Biochemist: What surface does this 93-residue minibinder cover on its target, the bacterial RsbT co-antagonist protein RsbRD N-terminal domain-containing protein?

Structural biologist: A mostly helical face, rich in leucines, isoleucines and aromatic rings, with charged and polar groups among them. The structures and effects we discuss are all computed predictions, judged at the interface, and none is measured.

Biochemist: The target sequence is MISQKFVELIEKNAEKLAKAWLQDVRKNVHTPTYHTFDEDLLYGRAFNMYKNLSQWLNVQTPKEQTTKYYLKYGKDRCLEGFPLPELIYSFILYRRHLWLFILHSGFLDTAYELLRGLELNNRVILFFDRALHSMALGYEQCPKKK

The binder starts as SRRRELLRELFEALRVVDDYEVYMVARAFLKGKPEEEIERAVEKEGTEEAKKLFREIKGKSKEEAEKIIERYEEKREEAWRRIDRILEELYRL

Co-folded model of the target and the binder:
Amino acid sequence: MISQKFVELIEKNAEKLAKAWLQDVRKNVHTPTYHTFDEDLLYGRAFNMYKNLSQWLNVQTPKEQTTKYYLKYGKDRCLEGFPLPELIYSFILYRRHLWLFILHSGFLDTAYELLRGLELNNRVILFFDRALHSMALGYEQCPKKK
Amino acid sequence: SRRRELLRELFEALRVVDDYEVYMVARAFLKGKPEEEIERAVEKEGTEEAKKLFREIKGKSKEEAEKIIERYEEKREEAWRRIDRILEELYRL
Repeated sequence: MISQKFVELIEKNAEKLAKAWLQDVRKNVHTPTYHTFDEDLLYGRAFNMYKNLSQWLNVQTPKEQTTKYYLKYGKDRCLEGFPLPELIYSFILYRRHLWLFILHSGFLDTAYELLRGLELNNRVILFFDRALHSMALGYEQCPKKK
Repeated sequence: SRRRELLRELFEALRVVDDYEVYMVARAFLKGKPEEEIERAVEKEGTEEAKKLFREIKGKSKEEAEKIIERYEEKREEAWRRIDRILEELYRL
């Protein structure tokens, strides 16, 4: 996979990325429920996302595995009291911080790095489309309306 | 339902803002990366929007390309405003 170097770079920097995401959701006007939610739990979710990015971007990963995981993810967040639009925005921010990191890295300055970045974006689009759709469906299956 | 309609509209708008390849192509061009190298990458792995941007800026001066890139940035900003409106309405349901 030509984007593997970027995936490894993101995973190696998962702590930095998770901290940046956390700082954002803790003050972002679009994620007010995140301002008072358990900071350690939020950090752990972001760290797990970035640290295990290769698992989610691997074309060999069965799409049922992604669907099942994010169905549960959406349901669990509903039970914790996150409004659906905030939950969606928090995922938009996962992707935003990933790309801010890549864009500021200087690694897009060669021909090989541009091709790798384009391939990575194609994989990221596919994963986030599937994850967000599954998450929204799981949220609707929540046994408690909050 | 209204919620499903809003989610459909949201995912449509997200496709515009999710395409960071437009940024990558614009950045490569403005930094002076050889056009042949950009073209090869975009033709191999580019989204339709990234390909479209490159075809419009190919052969242009930096100043001409910046004006074209600004139009793509304006499209992205409008998509963000649309996302914000959709999320606010979802919040009220």

With binder edits phenylalanine 11 to tyrosine and methionine 24 to lysine, is binding tightened or loosened?

Structural biologist: Greatly loosened, by the look of the prediction. Originally, Phe11 rests against target Leu132 and His133, while Met24 nestles among target Trp99, Leu108, Gly117, Leu118 and Asn121. The variant cannot be placed reliably, so its contacts are unknown. Burying a hydroxyl or a charge could be costly, and either edit may be responsible.

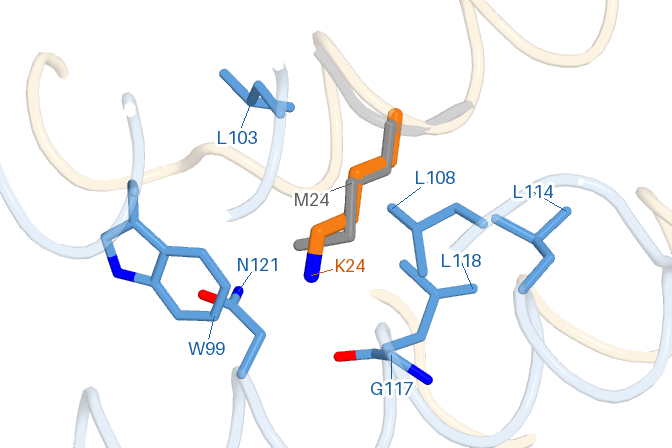
Methionine 24 to lysine near target Trp99, Leu108 and Leu118, with the old side chain gray, the new one orange and target residues blue. In every panel, a dashed line is a polar contact in that particular model; the text goes by what most predictions agree on, which may be fewer bonds.

Biochemist: Does glutamate 21 to tyrosine do anything to binding at all?

Structural biologist: Yes, it sharply weakens predicted binding. Binder Glu21, in helix 2, lies against target Leu118 and Asn121, which the tyrosine only grazes. The ring may be too bulky to settle there.

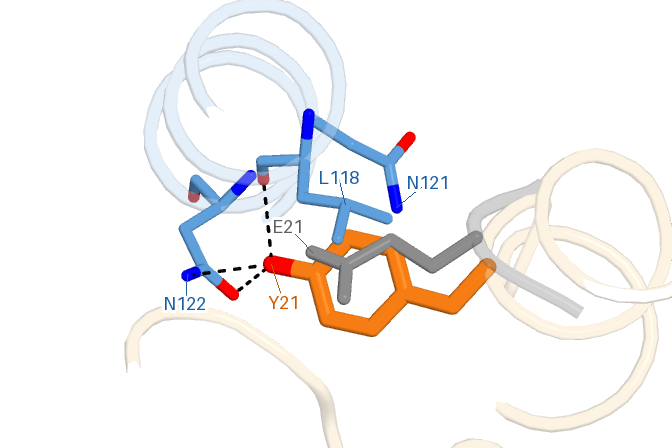
Glutamate 21 to tyrosine, with target Leu118, Asn121 and Asn122.

Biochemist: Where does methionine 24 to tyrosine land relative to the working design?

Structural biologist: Far below it, as modelled. Tyrosine keeps methionine's target neighbours, and binder Tyr23 and Leu87 even gain contacts with target Trp99 and Ile88, respectively. The contacts don't explain the loss, though a rigid, polar-tipped ring may fit less well than a flexible chain.

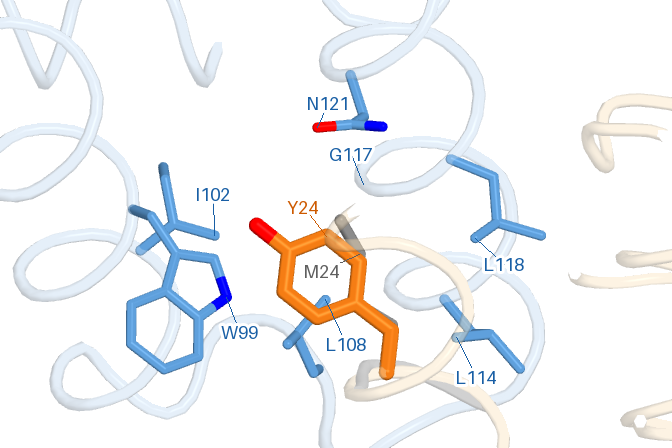
Methionine 24 to tyrosine among target Trp99, Leu108 and Leu118.

Biochemist: What happens to binding with arginine 3 to leucine and leucine 10 to arginine?

Structural biologist: It is predicted to drop steeply. In helix 1, Arg3 meets target Glu140 and Leu10 meets target Ile88, but the variant has no dependable placement to compare. I suspect the charge facing isoleucine, although this step doesn't separate the edits.

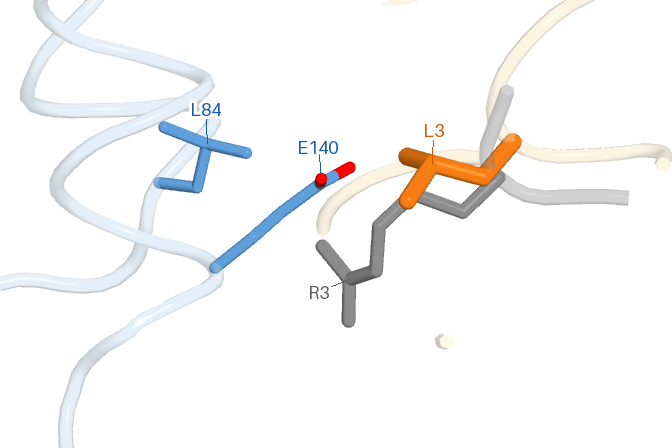
Arginine 3 to leucine, with target Leu84 and Glu140.

Biochemist: Is the interaction likely to be reinforced by glutamate 45 to threonine?

Structural biologist: No, it is expected to be undermined. Both residues, in helix 3, touch target Leu115, Leu118 and Glu119 and hydrogen-bond to target Asn122. Binder Glu21 also gains a hydrogen bond to target Asn121, so the contacts leave this loss unexplained.

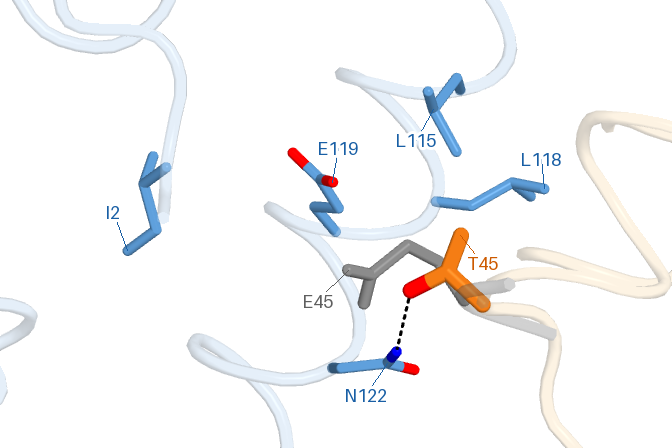
Glutamate 45 to threonine beside target Leu115, Leu118, Glu119 and Asn122.

Biochemist: With tryptophan 80 to phenylalanine and tyrosine 91 to methionine, both in helix 5, is binding tightened or loosened?

Structural biologist: Loosened, going by the prediction. Trp80 leans on target Ile92, whereas phenylalanine only brushes it and target Tyr89. Tyr91 covers target Pro83, Pro85 and Glu86, hydrogen-bonding to the glutamate, while methionine keeps just Pro85. Elsewhere, binder Arg3 leaves target Glu140, and binder Glu21 gains a hydrogen bond to target Asn121. Thinner packing at either edited site could explain the decline.

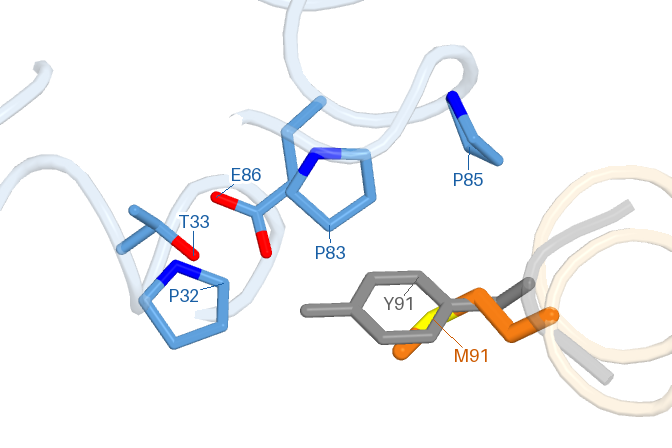
Tyrosine 91 to methionine, with target Pro83, Pro85 and Glu86.

Biochemist: Does tyrosine 20 to arginine do anything to binding?

Structural biologist: Yes, it strengthens predicted binding, and this becomes the working design. Tyr20 touches target Arg95 and Trp99. Arginine keeps Trp99 and adds a backbone hydrogen bond to target Asn121. Binder Tyr23 and Leu87 reach target Leu103 and Ile88, respectively, while binder Lys33 loses its hydrogen bond to the backbone of target Asp109. Helix 2 may be seating better.

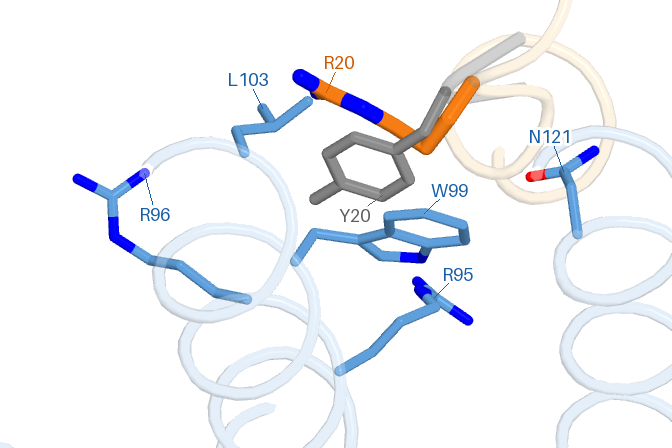
Tyrosine 20 to arginine near target Arg95, Trp99 and Asn121.

Biochemist: Where does glutamate 21 to glycine, with lysine 33 to isoleucine, land against that design?

Structural biologist: Above it in the predictions, so both edits join Arg20 in the working design. Glycine gives up Glu21's hydrogen bond to target Asn121 and most contact with that residue and target Leu118. In the binder's loop, Lys33 touches target Ala111 and Leu114 and hydrogen-bonds to the backbone of target Thr110; isoleucine instead rests on Thr110 and Ala111. Binder Met24 also reaches target Leu103. Less crowding at 21 or nonpolar packing at 33 could help, but neither is isolated.

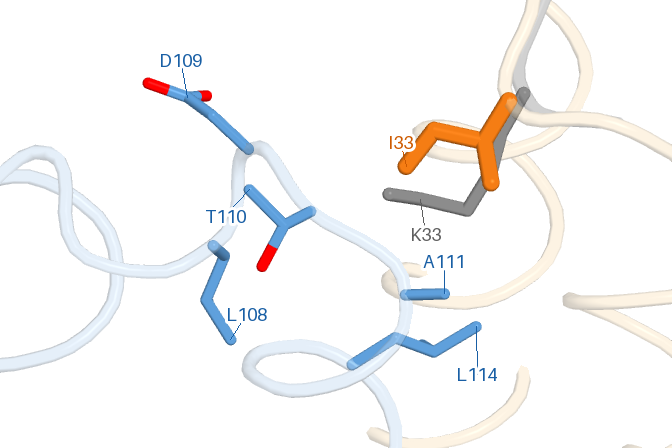
Lysine 33 to isoleucine, with target Thr110, Ala111 and Leu114.

Biochemist: What happens to binding with methionine 24 to leucine and glutamate 45 to tyrosine?

Structural biologist: It is expected to stay put, so neither is kept. Leucine holds target Trp99, Leu108, Gly117 and Leu118 but loses Leu103 and Asn121. Tyrosine replaces a like-charge encounter with target Glu119 by a hydrogen bond, reaches target Ile2, and retains only the backbone bond to target Asn122. Binder Arg4 forms a salt bridge with target Glu140, and binder Arg27 meets target Leu108. Gains and losses may cancel.

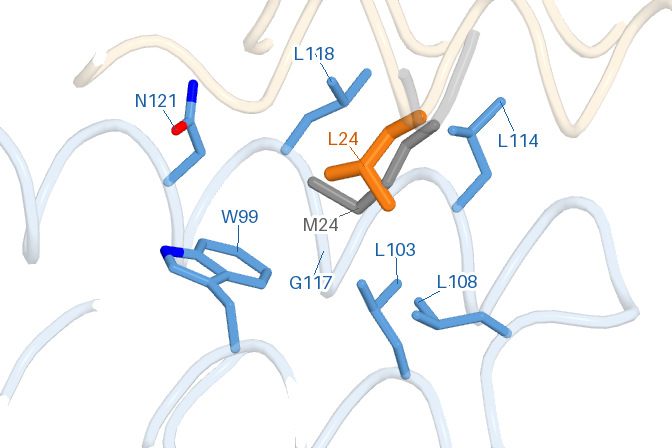
Methionine 24 to leucine among target Trp99, Leu103, Leu108 and Leu118.

Biochemist: Is arginine 3 to glutamine likely to reinforce the interaction?

Structural biologist: No, the modelled interaction is left as is. Arg3 lies against target Glu140, while glutamine only skims it and target Leu84. Binder Arg4 picks up a salt bridge to that glutamate, perhaps compensating. Arg3 stays.

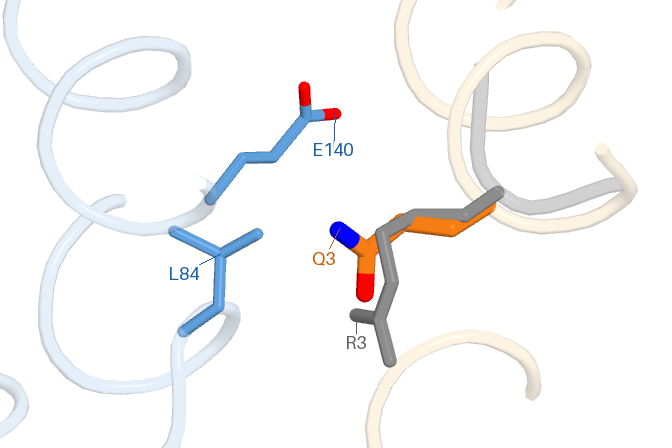
Arginine 3 to glutamine beside target Leu84 and Glu140.

Biochemist: With glutamate 37 to glutamine, is binding tightened or loosened?

Structural biologist: Seemingly neither, as computed. Both side chains touch target Ala111, whose methyl group offers no charge to pair with. The acid appears dispensable, but the edit isn't adopted.

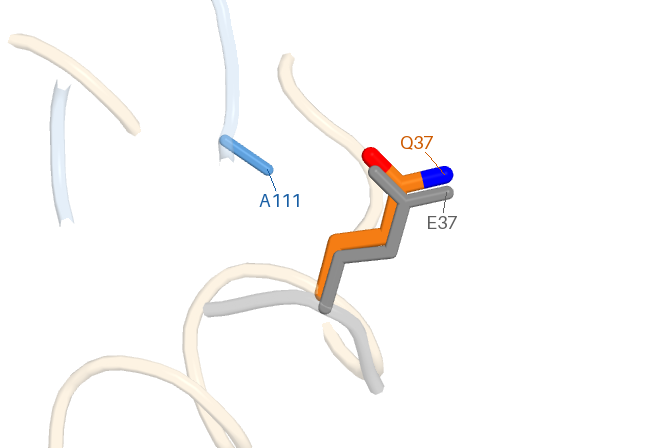
Glutamate 37 to glutamine, with target Ala111.

Biochemist: Do leucine 14 to glutamate and methionine 24 to lysine affect binding at all?

Structural biologist: Yes, together they weaken it in the prediction. Glu14 keeps leucine's contact with target Ile92 and adds a salt bridge to target Arg95. Lys24 retains target Trp99, Leu108 and Gly117 but loses Leu103, Leu118 and Asn121. Binder Arg15 pairs with target Asp129 and binder Asp18 meets target Ile125, while binder Arg3 leaves target Glu140. The new salt bridges may not repay the cost of putting charges on greasy patches.

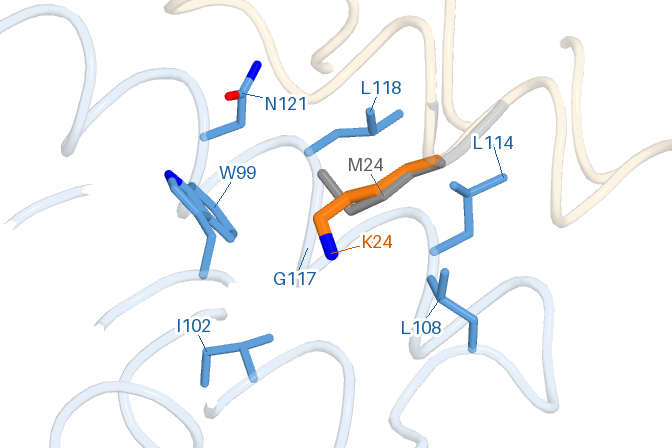
Methionine 24 to lysine, with target Trp99, Leu108, Gly117 and Leu118.

Biochemist: Where does arginine 20 to methionine land relative to the working design?

Structural biologist: On par, as predicted, so Arg20 stays. Methionine preserves both the contact with target Trp99 and the backbone bond to target Asn121, suggesting the charge is unnecessary. Target Arg95 gains a backbone hydrogen bond with binder Val17 but also a like-charged neighbour, binder Arg76. Binder Met24 slips off target Leu103.

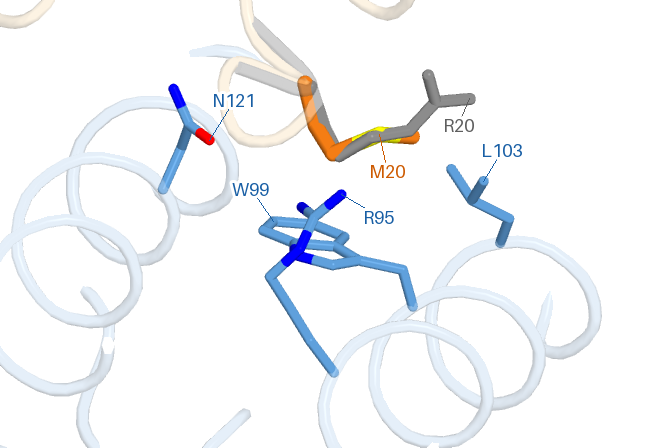
Arginine 20 to methionine near target Arg95, Trp99 and Asn121.

Biochemist: What happens to binding with glutamate 45 to asparagine?

Structural biologist: Predicted binding holds steady, and Glu45 stays. Asparagine still touches target Leu115, Leu118 and Glu119, without the charge repulsion. It keeps the backbone bond to target Asn122 and trades the other for one to target Leu115's backbone, while binder Met24 loses target Leu103. That looks like an even exchange.

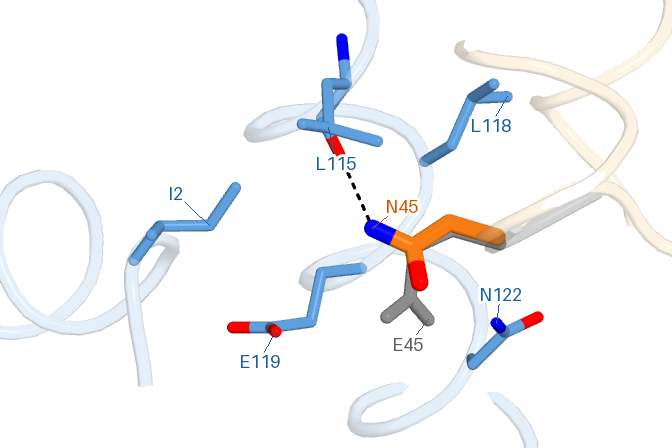
Glutamate 45 to asparagine, with target Leu115, Glu119 and Asn122.

Biochemist: Are glutamate 37 to leucine and tyrosine 91 to methionine likely to reinforce the interaction?

Structural biologist: No, it is modelled as about the same, and neither is carried forward. Leu37 still meets target Ala111. Met91 loses the hydrogen bond to target Glu86 but this time touches it along with target Pro83 and Pro85, and binder Arg4 pairs with target Glu140. This casts suspicion on the Trp80 edit in the earlier pairing, though the backgrounds differ.

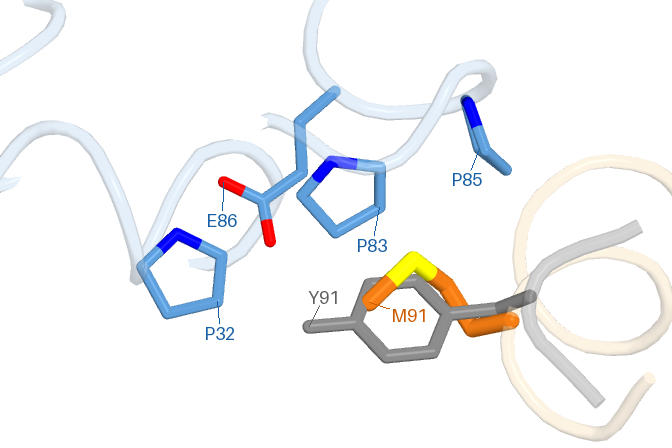
Tyrosine 91 to methionine beside target Pro32, Pro83, Pro85 and Glu86.

Biochemist: With arginine 20 to phenylalanine, is binding tightened or loosened?

Structural biologist: Neither, by the look of the prediction. The contact with target Trp99 and the backbone bond to target Asn121 persist. Target Leu103 meets binder Arg27 and loses binder Met24. Like charges separate at binder Glu45 and target Glu119 but approach at binder Arg3 and target Lys145. Since phenylalanine is tolerated, a ring alone probably isn't Tyr20's drawback.

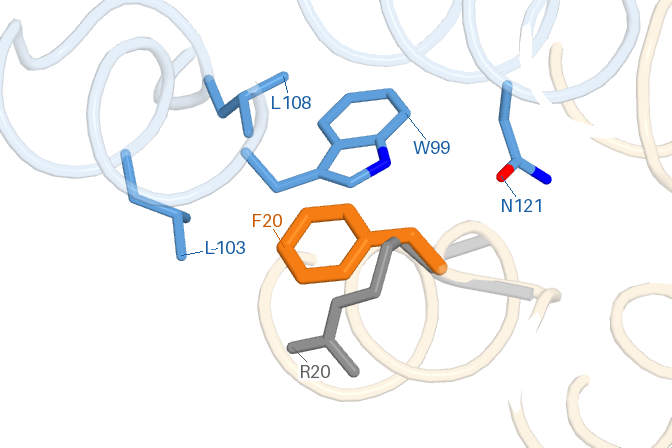
Arginine 20 to phenylalanine, with target Trp99, Leu103 and Asn121.

Biochemist: Which design comes out best overall?

Structural biologist: The one carrying tyrosine 20 to arginine, glutamate 21 to glycine and lysine 33 to isoleucine. It is predicted to be far better than the start, with a confidently modelled interface. Its sequence is SRRRELLRELFEALRVVDDRGVYMVARAFLKGIPEEEIERAVEKEGTEEAKKLFREIKGKSKEEAEKIIERYEEKREEAWRRIDRILEELYRL

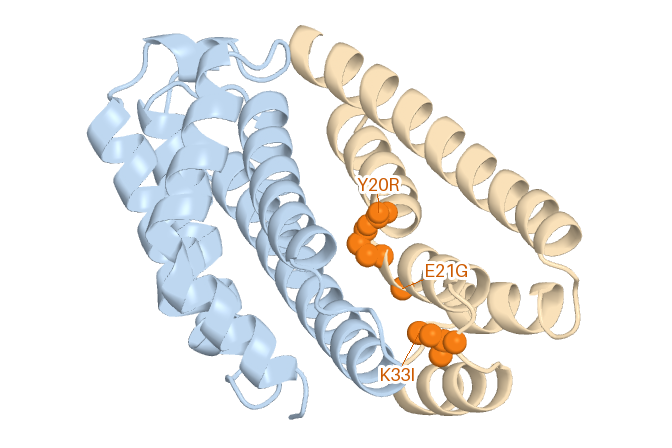
The final complex, with the target pale blue, the binder pale orange and side chains that differ from the start as orange spheres.

Biochemist: So what does this target want from a binder?

Structural biologist: The predictions favor a flexible, nonpolar residue at binder position 24, facing target Trp99, Leu108 and Leu118: methionine, or perhaps leucine. At binder position 20, arginine, methionine and phenylalanine all serve, each with a backbone bond to target Asn121. Binder Gly21 and Ile33 are favored as a pair.

On the binder, Leu10, Phe11, Leu14 and Trp80 cover further hydrophobic surface and seem worth keeping, though none is edited alone. Positions 3, 37 and possibly 91 are more forgiving. Position 45 accepts glutamate, asparagine and, in a paired step, tyrosine.

The predictions disfavor tyrosine at binder positions 21 and 24, threonine at 45, and combinations that put charges at 10, 14 or 24, even when new salt bridges form.